Target, a pentapeptide repeat protein from Robinsoniella: MQTYEEQLFETLNLESQLIENAHFIECTFSHCNFFEMKIKNCVFDRCTFRSCTCAGTDFKYTDLKNNDFHHCSLVGISWDELKTKNGITLPFTAFENCVLKYNYFVKLKLNQFSFQGNVMEECYFEDCRLEKTNFQGCQLKNTKFTKNNLAFSDFRDARDYMIDVQTNKVKNARFSYPEAVNLLTGLGIILD

Starting binder, a nanobody (VHH): QVQLVESGGGSVQAGGSLRLSCAASGQTSSLIFLGWFRQAPGKEREGVAALLLLTGATYYADSVKGRFTVSLDNAKNTVYLQMNSLKPEDTALYYCAATSKASSRPLSPSLYSYWGQGTQVTVSA

The predicted pose of the binder on its target:
């Protein structure tokens, strides 16, 4: 197991390459291309990713712990599969100015977490604890919420959300008029 | 500090093969690239081949692509340059180099911080 601590990996094109048996602790990845990589038996612990692209990346036996993502493009990630076996530590601590597409958040405890201002298209939240979670200003086109606890969450200025109020708990959640009308479409009523 | 010691240079006829070795020692755990460079008399030092330690990816100058192969033996901390189909224009002093810096230009000499003393390769017509 190779260990990298507090190291800067800058401007690396890692497309279609393999990283294997590595432990990254407090490393920074800046302007790196992870397109179609295979990442096998690795740990990313408290790393920072800035202006990176990750799409089609195949993770096997790999854990992420407390990583920050800034200005990243993240496509096709199943976050529940990347947390440690004990289930306590989240793979991430922040998404700032990111574009997330086809990301899956399943059975995660995200109370008070902030997704504010991110572009989150075609994402999926299922069976998550999302009390007091901040979605302000998010683009949520085709992002689906199913069986979540969204009590006290904040969707003000969020766009294009589709939240089924029959399967999600939305008590005291905040929404902006007129976008809040979108909550009514799942009730089988006709709005003219 | 990283120390690099090259070996395997010599004289060979055109069309022949040589294998250069570079043993790395010291604080090697932080290295990102290992590379081979060459300098012919009166010319600037130029990149020949490089290896990204993180992934094993290899990079080659166009003049040697398909003829030269860089590889790593992790157990011996040794990088090799297999040189096949040698030509007289391959005649040069060959250097092993290492760096802890990342770059999209792994064949640039300015990227590298540690250098070996060089081993001479001479290819006769």
């Amino acid at each position: 197991m190779q260990t990298y601590e507090e190291q800067l990996f800058e401007t690396l094109n890692l497309e279609s390459q393999l990283i294997e048996n590595a432990h990254f602790i407090e490393c920074t990845f800046s302007h790196c291309n992870f397109f179609e990589m295979k990442i096998k038996n690795c740990v990313f612990d408290r790393c920072t990713f800035r202006s990176c692209t990750c799409a089609g990346t195949d993770f096997k036996y790999t854990d992420l712990k407390n990583n920050d993502f800034h200005h990243c493009s993240l496509v096709g990630i199943s976050w529940d599969e990347l947390k440690t076996k004990n289930g306590i530590t989240l793979p991430f601590t922040a998404f700032e100015n990111c574009v997330l597409k086809y990301n899956y958040f399943v059975k995660l405890k995200l109370n008070q977490f902030s997704f504010q201002g991110n572009v989150m298209e075609e994402c999926y939240f299922e069976d998550c604890r999302l009390e007091k979670t901040n979605f302000q200003g998010c683009q949520l086109k085709n992002t689906k919420f199913t069986k979540n606890n969204l009590a006290f969450s904040d969707f003000r200025d969020a766009r294009d959300y589709m939240i089924d109020v029959q399967t999600n708990k939305v008590k005291n959640a905040r929404f902006s008029y007129p976008e809040a009308v979108n909550l009514l479409t799942g009730l089988g009523i006709i709005l003219d | 500090q990283v120390q690099l010691v090259e070996s395997g240079g010599g004289s060979v006829q055109a069309g022949g093969s040589l294998r250069l070795s570079c043993a790395a020692s010291g604080q090697t755990s932080s290295l990102i690239f290992l590379g081979w460079f060459r300098q012919a008399p009166g010319k600037e030092r130029e990149g020949v081949a490089a290896l990204l330690l993180l992934t094993g990816a290899t990079y080659y100058a166009d003049s040697v692509k398909g003829r030269f192969t860089v590889s790593l033996d992790n157990a011996k901390n040794t990088v090799y340059l297999q040189m096949n189909s040698l030509k007289p224009e391959d005649t040069a002093l060959y250097y092993c180099a290492a760096t802890s810096k990342a770059s999209s230009r792994p064949l640039s000499p300015s990227l590298y911080s540690y250098w070996g003393q060089g081993t001479q390769v001479t290819v006769s017509a």

The site lies near the target's N-terminus, on strand residues including Tyr4, Gln7, Phe9, Glu10, Ile19 and Phe24 and loop residues including Thr11, Leu12, Leu14 and Gln17. The binder meets it with all three CDR loops, numbered sequentially along the chain. Every structure and binding change here is computed, not measured. Each mutant is an edited copy of the incumbent, the best binder so far.

Problem: What would you expect from serine 100 to arginine, lysine 101 to asparagine and arginine 105 to leucine?

Solution: Expect stronger binding, and all three edits carry forward. None of these CDR3 positions starts with a steady contact. Arg100 now grazes the target's Gln7 and Leu8, perhaps through its longer reach, while the other two still make no lasting contact. So little change hardly explains the gain.

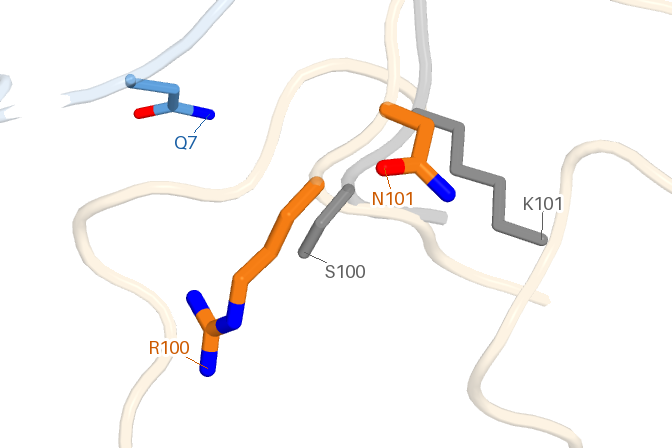
Serine 100 to arginine and lysine 101 to asparagine near the target's Gln7, with old side chains gray, new ones orange and target residues blue. Each close-up shows one of several predicted models, with close polar atoms joined by dashes; the description keeps to bonds found in a majority of the models.

Problem: What is the net effect of leucine 52 to methionine, threonine 55 to leucine and arginine 100 to glutamine?

Solution: A large predicted loss, so the incumbent stays. In CDR2, Thr55 hydrogen-bonds to the target's Gln17 and packs against it and Leu18, whereas Leu52 and Arg100 touch only lightly. Leucine has no hydroxyl to offer, a plausible cost, but the mutant cannot be placed reliably.

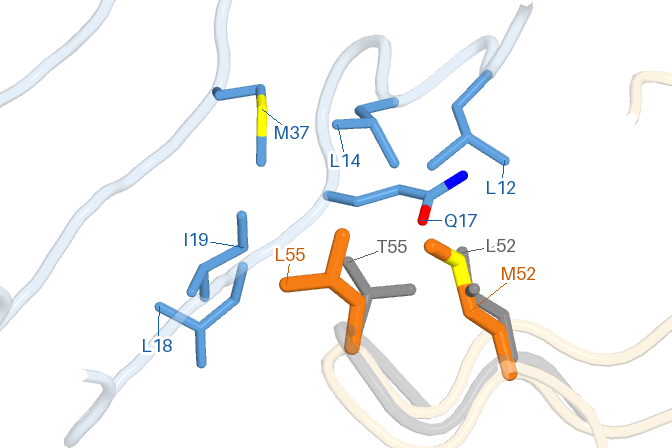
Threonine 55 to leucine and leucine 52 to methionine, laid onto the earlier pose near the target's Leu14, Gln17 and Leu18.

Problem: Briefly: serine 30 to aspartate, isoleucine 32 to histidine, alanine 57 to valine, and binding?

Solution: Predicted to impair it severely. The incumbent's Ser30 makes a backbone hydrogen bond to the target's Gln7, Ile32 rests on Phe9, and Ala57 just brushes Gln17. Polar histidine may be a poor substitute for isoleucine against that ring, though the mutant's contacts are uncertain.

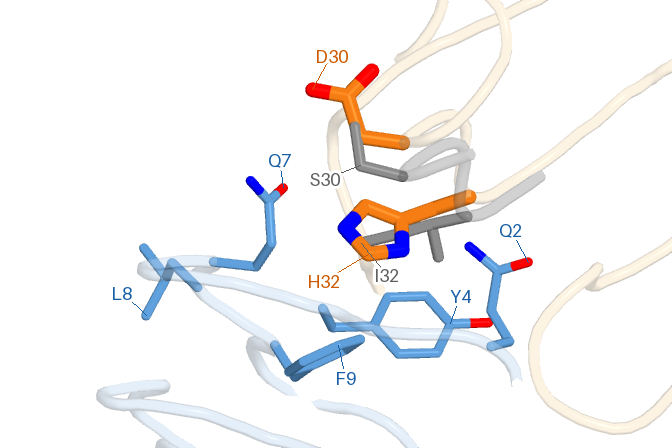
Isoleucine 32 to histidine and serine 30 to aspartate beside the target's Tyr4, Gln7 and Phe9.

Problem: Would one anticipate weaker predicted binding from serine 29 to arginine, phenylalanine 33 to leucine and serine 104 to tyrosine?

Solution: Yes, much weaker binding is predicted. The incumbent's Ser29 and Ser104 make backbone hydrogen bonds to the target's Gln2 and Thr11, and Phe33 lies against Leu12. Bulkier side chains might disturb those close approaches, but no dependable pose emerges to show it.

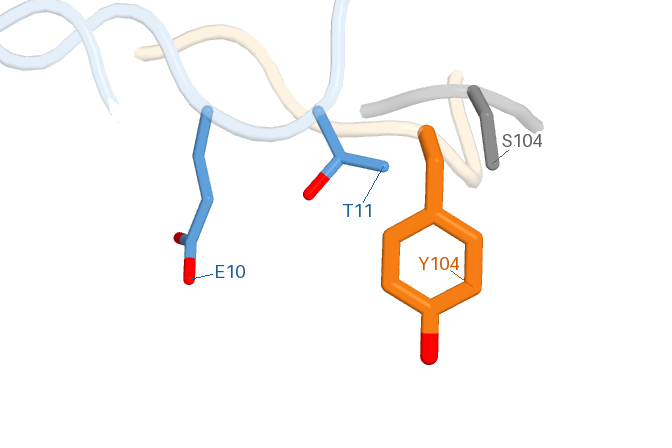
Serine 104 to tyrosine beside the target's Glu10 and Thr11.

Problem: What would you expect from isoleucine 32 to serine with serine 104 to isoleucine?

Solution: Far weaker binding is expected. Serine at 32 gives up most of the nonpolar surface that meets the target's Phe9, and branched isoleucine at 104 could hinder the backbone pairing with Thr11. Either might explain why the mutant finds no clear placement.

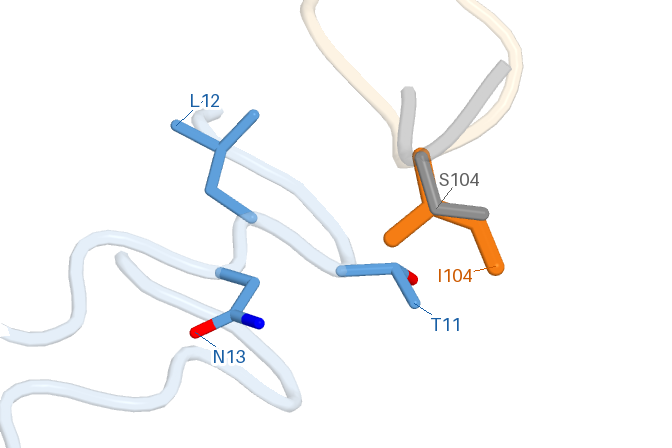
Serine 104 to isoleucine near the target's Thr11, Leu12 and Asn13.

Problem: What is the net effect of leucine 54 to tyrosine with threonine 55 to isoleucine?

Solution: A large net loss is predicted. The incumbent's Leu54 sits in a hydrophobic patch formed by the target's Tyr4, Phe9, Ile19 and Phe24. Tyrosine could bury a hydroxyl there, while isoleucine removes the one at 55, beside the target's Gln17. With the new pose uncertain, both remain suspects.

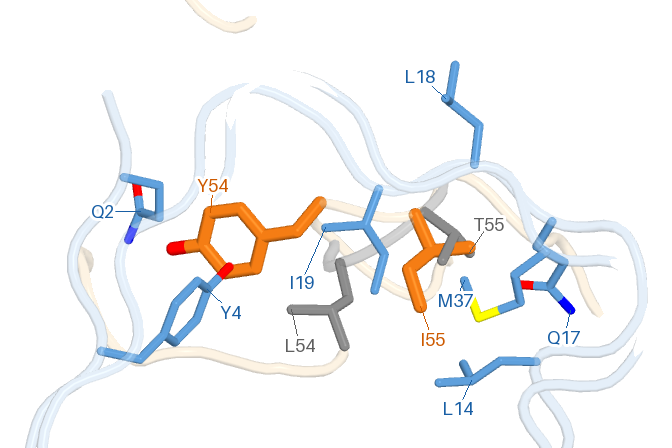
Leucine 54 to tyrosine and threonine 55 to isoleucine, laid onto the earlier pose near the target's Tyr4, Gln17 and Ile19.

Problem: Briefly: serine 29 to aspartate, serine 30 to asparagine, arginine 100 to tyrosine, and binding?

Solution: Expected to impair it. The two CDR1 serines make backbone hydrogen bonds to the target's Gln2 and Gln7, and Arg100 skims Gln7 and Leu8. New side chains need not break backbone bonds, and the mutant's placement is too doubtful to reveal a cause.

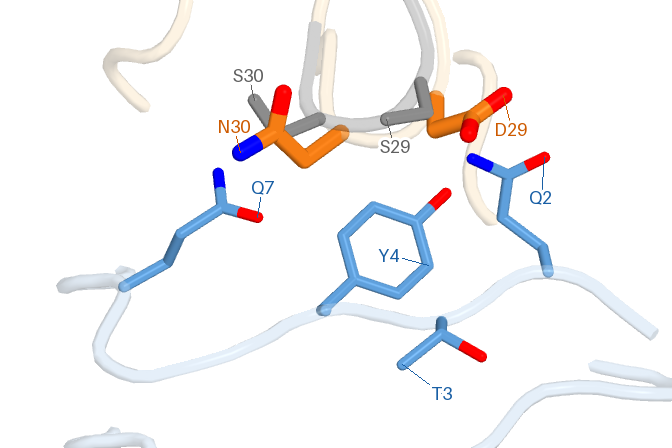
Serine 30 to asparagine and serine 29 to aspartate near the target's Gln2, Thr3 and Gln7.

Problem: Would one anticipate weaker predicted binding from serine 29 to isoleucine, serine 30 to tyrosine and phenylalanine 33 to tyrosine?

Solution: Yes, weaker binding is predicted. Tyr30 keeps the backbone bond to the target's Gln7 and adds packing on Tyr4, Glu5 and Gln7, while Tyr33 still meets Leu12. Ile29, however, loses the bond to Gln2 and only grazes Gln2 and Thr3. The added packing may not repay that loss.

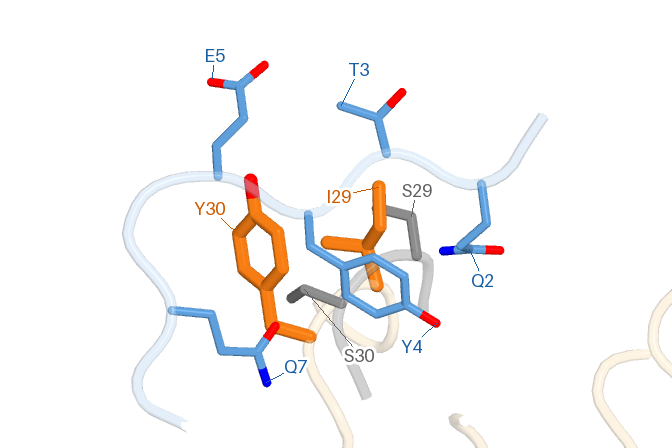
Serine 30 to tyrosine and serine 29 to isoleucine along the target's Gln2, Tyr4, Glu5 and Gln7.

Problem: What would you expect from isoleucine 32 to methionine, threonine 55 to arginine and serine 103 to aspartate?

Solution: Much weaker binding is expected, with no trustworthy pose. Long, flexible side chains replace the compact ones meeting the target's Phe9 and Gln17. The incumbent's Ser103 also pairs backbones with the target's Glu10, so aspartate there might bring like charges together.

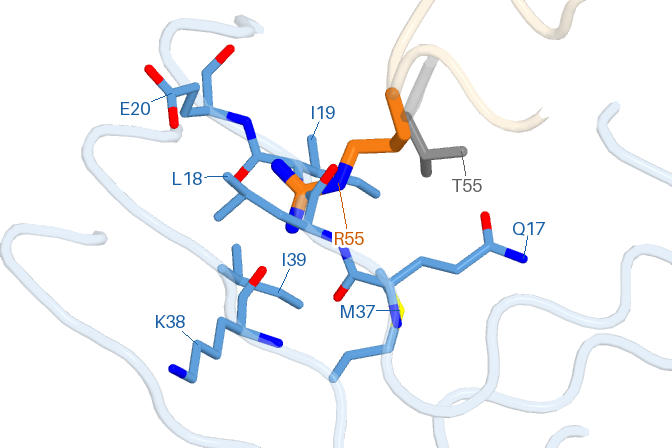
Threonine 55 to arginine, laid onto the earlier pose near the target's Gln17, Leu18 and Glu20.

Problem: What is the net effect of isoleucine 32 to glycine with serine 103 to threonine?

Solution: A steep computed loss. Glycine leaves no side chain to cover the target's Phe9 and may loosen CDR1, while threonine adds a branch beside the backbone bond to Glu10. The first seems more disruptive, but the mutant's contacts are unresolved.

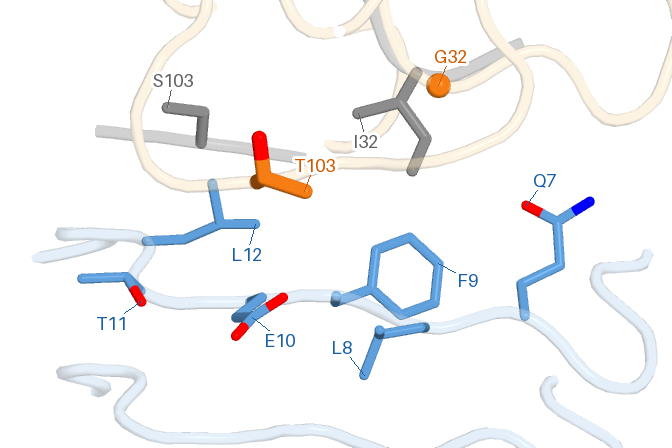
Serine 103 to threonine and isoleucine 32 to glycine near the target's Phe9 and Glu10.

Problem: Briefly: arginine 100 to isoleucine, serine 104 to arginine, and binding?

Solution: Predicted to impair it greatly, leaving no credible pose. Arg100 lightly touches the target's Gln7 and Leu8, and Ser104 pairs backbones with Thr11. Tyrosine, isoleucine and arginine at 104 now all appear in heavy losses, which suggests it tolerates bulk poorly, though none comes alone.

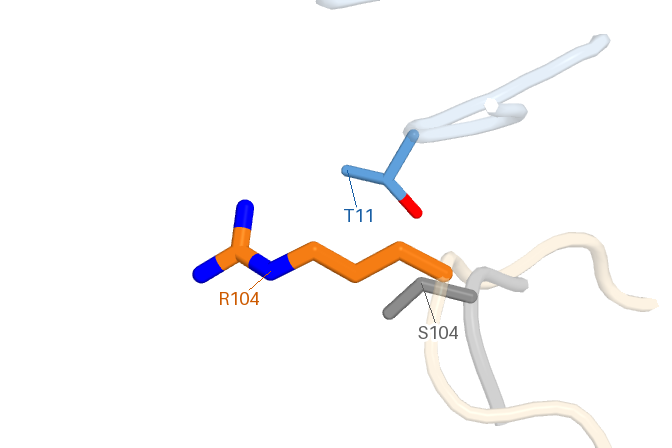
Serine 104 to arginine beside the target's Thr11.

Problem: Would one anticipate weaker predicted binding from isoleucine 32 to valine, leucine 54 to phenylalanine and serine 104 to proline?

Solution: No; far better binding is predicted, and this mutant becomes the incumbent. Val32 keeps the target's Phe9 and also reaches Tyr4. Phe54 holds Leu54's contacts and takes in the target's Leu14, plausibly filling the patch better without tyrosine's hydroxyl. Pro104 trades the backbone bond to Thr11 for packing and may stiffen CDR3.

Elsewhere, the binder's Ser29 now pairs backbones with the target's Thr3, and Leu31 makes a backbone bond to Tyr4. Phe33 stops packing on the target's Leu12, as does Ala102 on Glu10. The credit belongs to the three edits together.

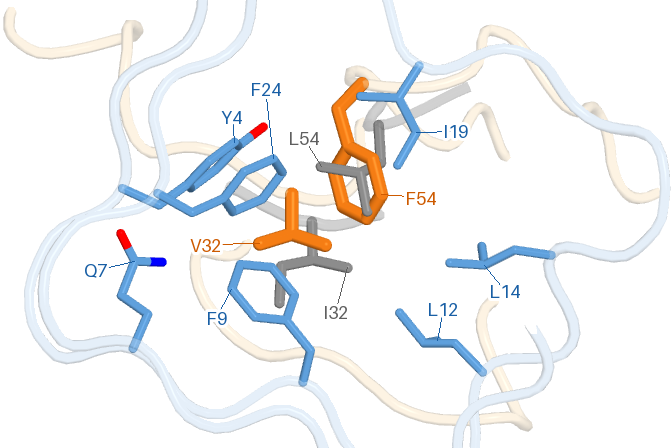
Leucine 54 to phenylalanine and isoleucine 32 to valine among the target's Tyr4, Phe9, Leu14, Ile19 and Phe24.

Problem: What would you expect from leucine 52 to threonine, alanine 102 to valine and serine 103 to tyrosine?

Solution: Far weaker binding is expected. The incumbent's Ala102 fits against the target's Phe9 and Leu12, while Leu52 and Ser103 make only glancing contact. Valine may be too large for that spot, although the mutant yields no firm pose to confirm crowding.

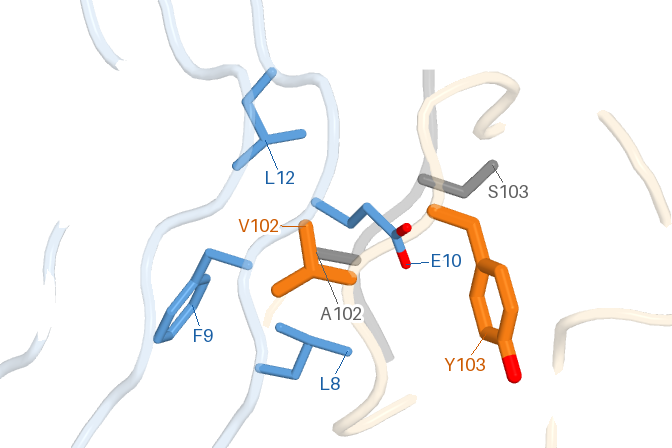
Alanine 102 to valine and serine 103 to tyrosine, laid onto the earlier pose near the target's Phe9, Glu10 and Leu12.

Problem: What is the net effect of leucine 53 to glycine with threonine 55 to tyrosine?

Solution: A large predicted loss, with uncertain placement. Leu53 only brushes the target's Gln2 and Tyr4, but glycine could slacken the loop carrying Phe54. Tyrosine's hydroxyl lies much farther out than threonine's and probably cannot reproduce the bond to the target's Gln17.

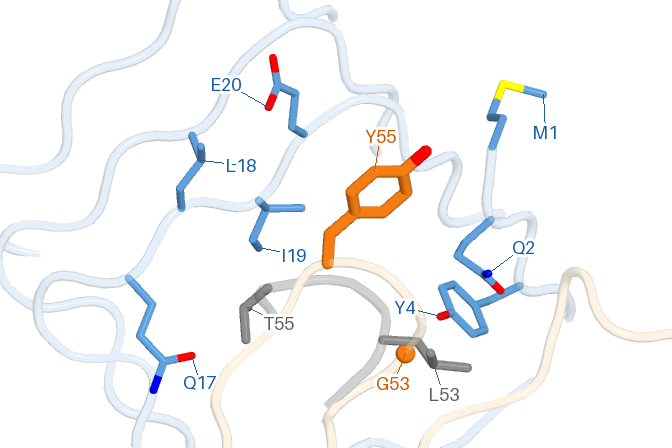
Threonine 55 to tyrosine and leucine 53 to glycine, laid onto the earlier pose near the target's Gln2, Tyr4 and Gln17.

Problem: Briefly: serine 29 to aspartate, leucine 53 to proline, proline 104 to serine, and binding?

Solution: Expected to impair it severely. Aspartate alters the residue pairing with the target's Thr3, proline may distort CDR2, and restoring serine removes the ring packed on Thr11. Lacking a reliable pose, this mutant cannot establish Pro104's worth by itself.

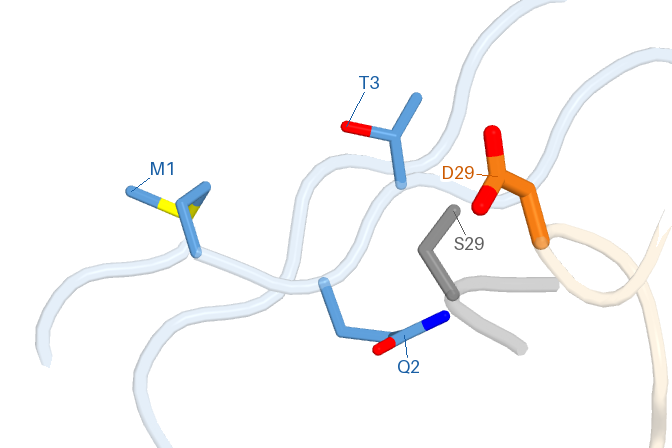
Serine 29 to aspartate near the target's Met1, Gln2 and Thr3.

Problem: Would one anticipate weaker predicted binding from serine 29 to glutamine, serine 30 to glycine and arginine 100 to leucine?

Solution: Yes, weaker binding is predicted. Gly30 and Leu100 keep the backbone bonds that the incumbent's Ser30 and Arg100 make to the target's Gln7. Gln29 still bonds to the backbone of the target's Thr3, but no longer through its own backbone. Losing that pairing may matter, as may glycine's flexibility.

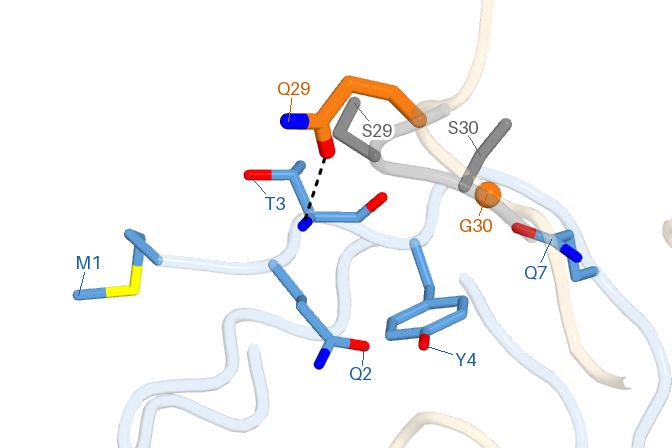
Serine 29 to glutamine and serine 30 to glycine near the target's Thr3, Tyr4 and Gln7.

Problem: What would you expect from serine 103 to lysine with proline 109 to leucine?

Solution: Expect stronger binding, and both edits are kept. Ser103 barely meets the target's Glu10 and Leu12, whereas Lys103 packs on Glu10, where a positive charge is plausibly welcome. The binder's Ala102 gains a backbone pairing with Glu10 and loses its packing on Leu12. Position 109 makes no steady contact either way, though an indirect effect remains possible.

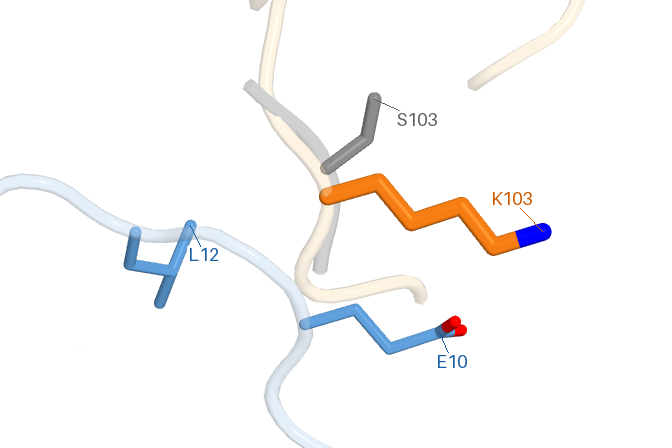
Serine 103 to lysine beside the target's Glu10 and Leu12.

The best design overall carries Val32, Phe54, Arg100, Asn101, Lys103, Pro104, Leu105 and Leu109. Its interface is confidently modelled, and it is predicted to bind far better than the starting nanobody.

Final binder: QVQLVESGGGSVQAGGSLRLSCAASGQTSSLVFLGWFRQAPGKEREGVAALLLFTGATYYADSVKGRFTVSLDNAKNTVYLQMNSLKPEDTALYYCAATRNAKPLPLSLSLYSYWGQGTQVTVSA

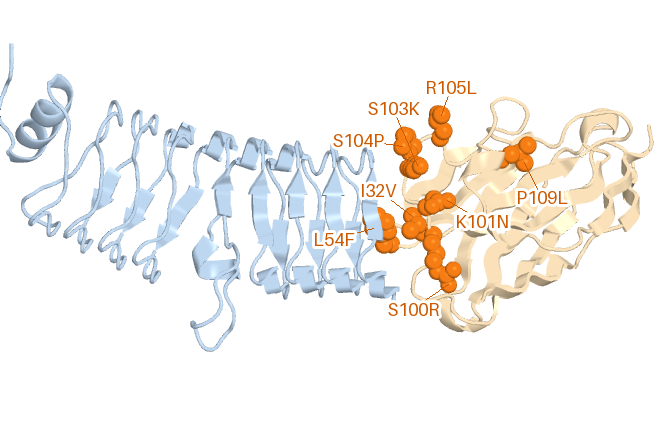
The whole final complex, with the target pale blue, the binder pale orange and side chains that differ from the start as orange spheres.

What does this target want? The predictions favor a hydrophobic core, with the binder's Phe54 against the target's Tyr4, Phe9, Leu14, Ile19 and Phe24. Around it they favor a branched, nonpolar residue at 32, where valine ends up on the target's Tyr4, small Ala102 on Phe9, and Thr55 hydrogen-bonded to Gln17.

Backbone bonds secure the edges, from the binder's Ser29, Ser30 and Leu31 to the target's Thr3, Gln7 and Tyr4, and from Arg100 and Ala102 to Gln7 and Glu10. Lysine at 103 and compact proline at 104 appear to suit the target's Glu10 and Thr11.

The predictions argue against replacing Thr55, Arg100 or the serines at 29 and 30, and against polar, flexible or absent side chains at 32, tyrosine at 54, aspartate at 103 and bulk at 102 or 104. Because every mutant combines edits, these preferences are inferences about individual positions.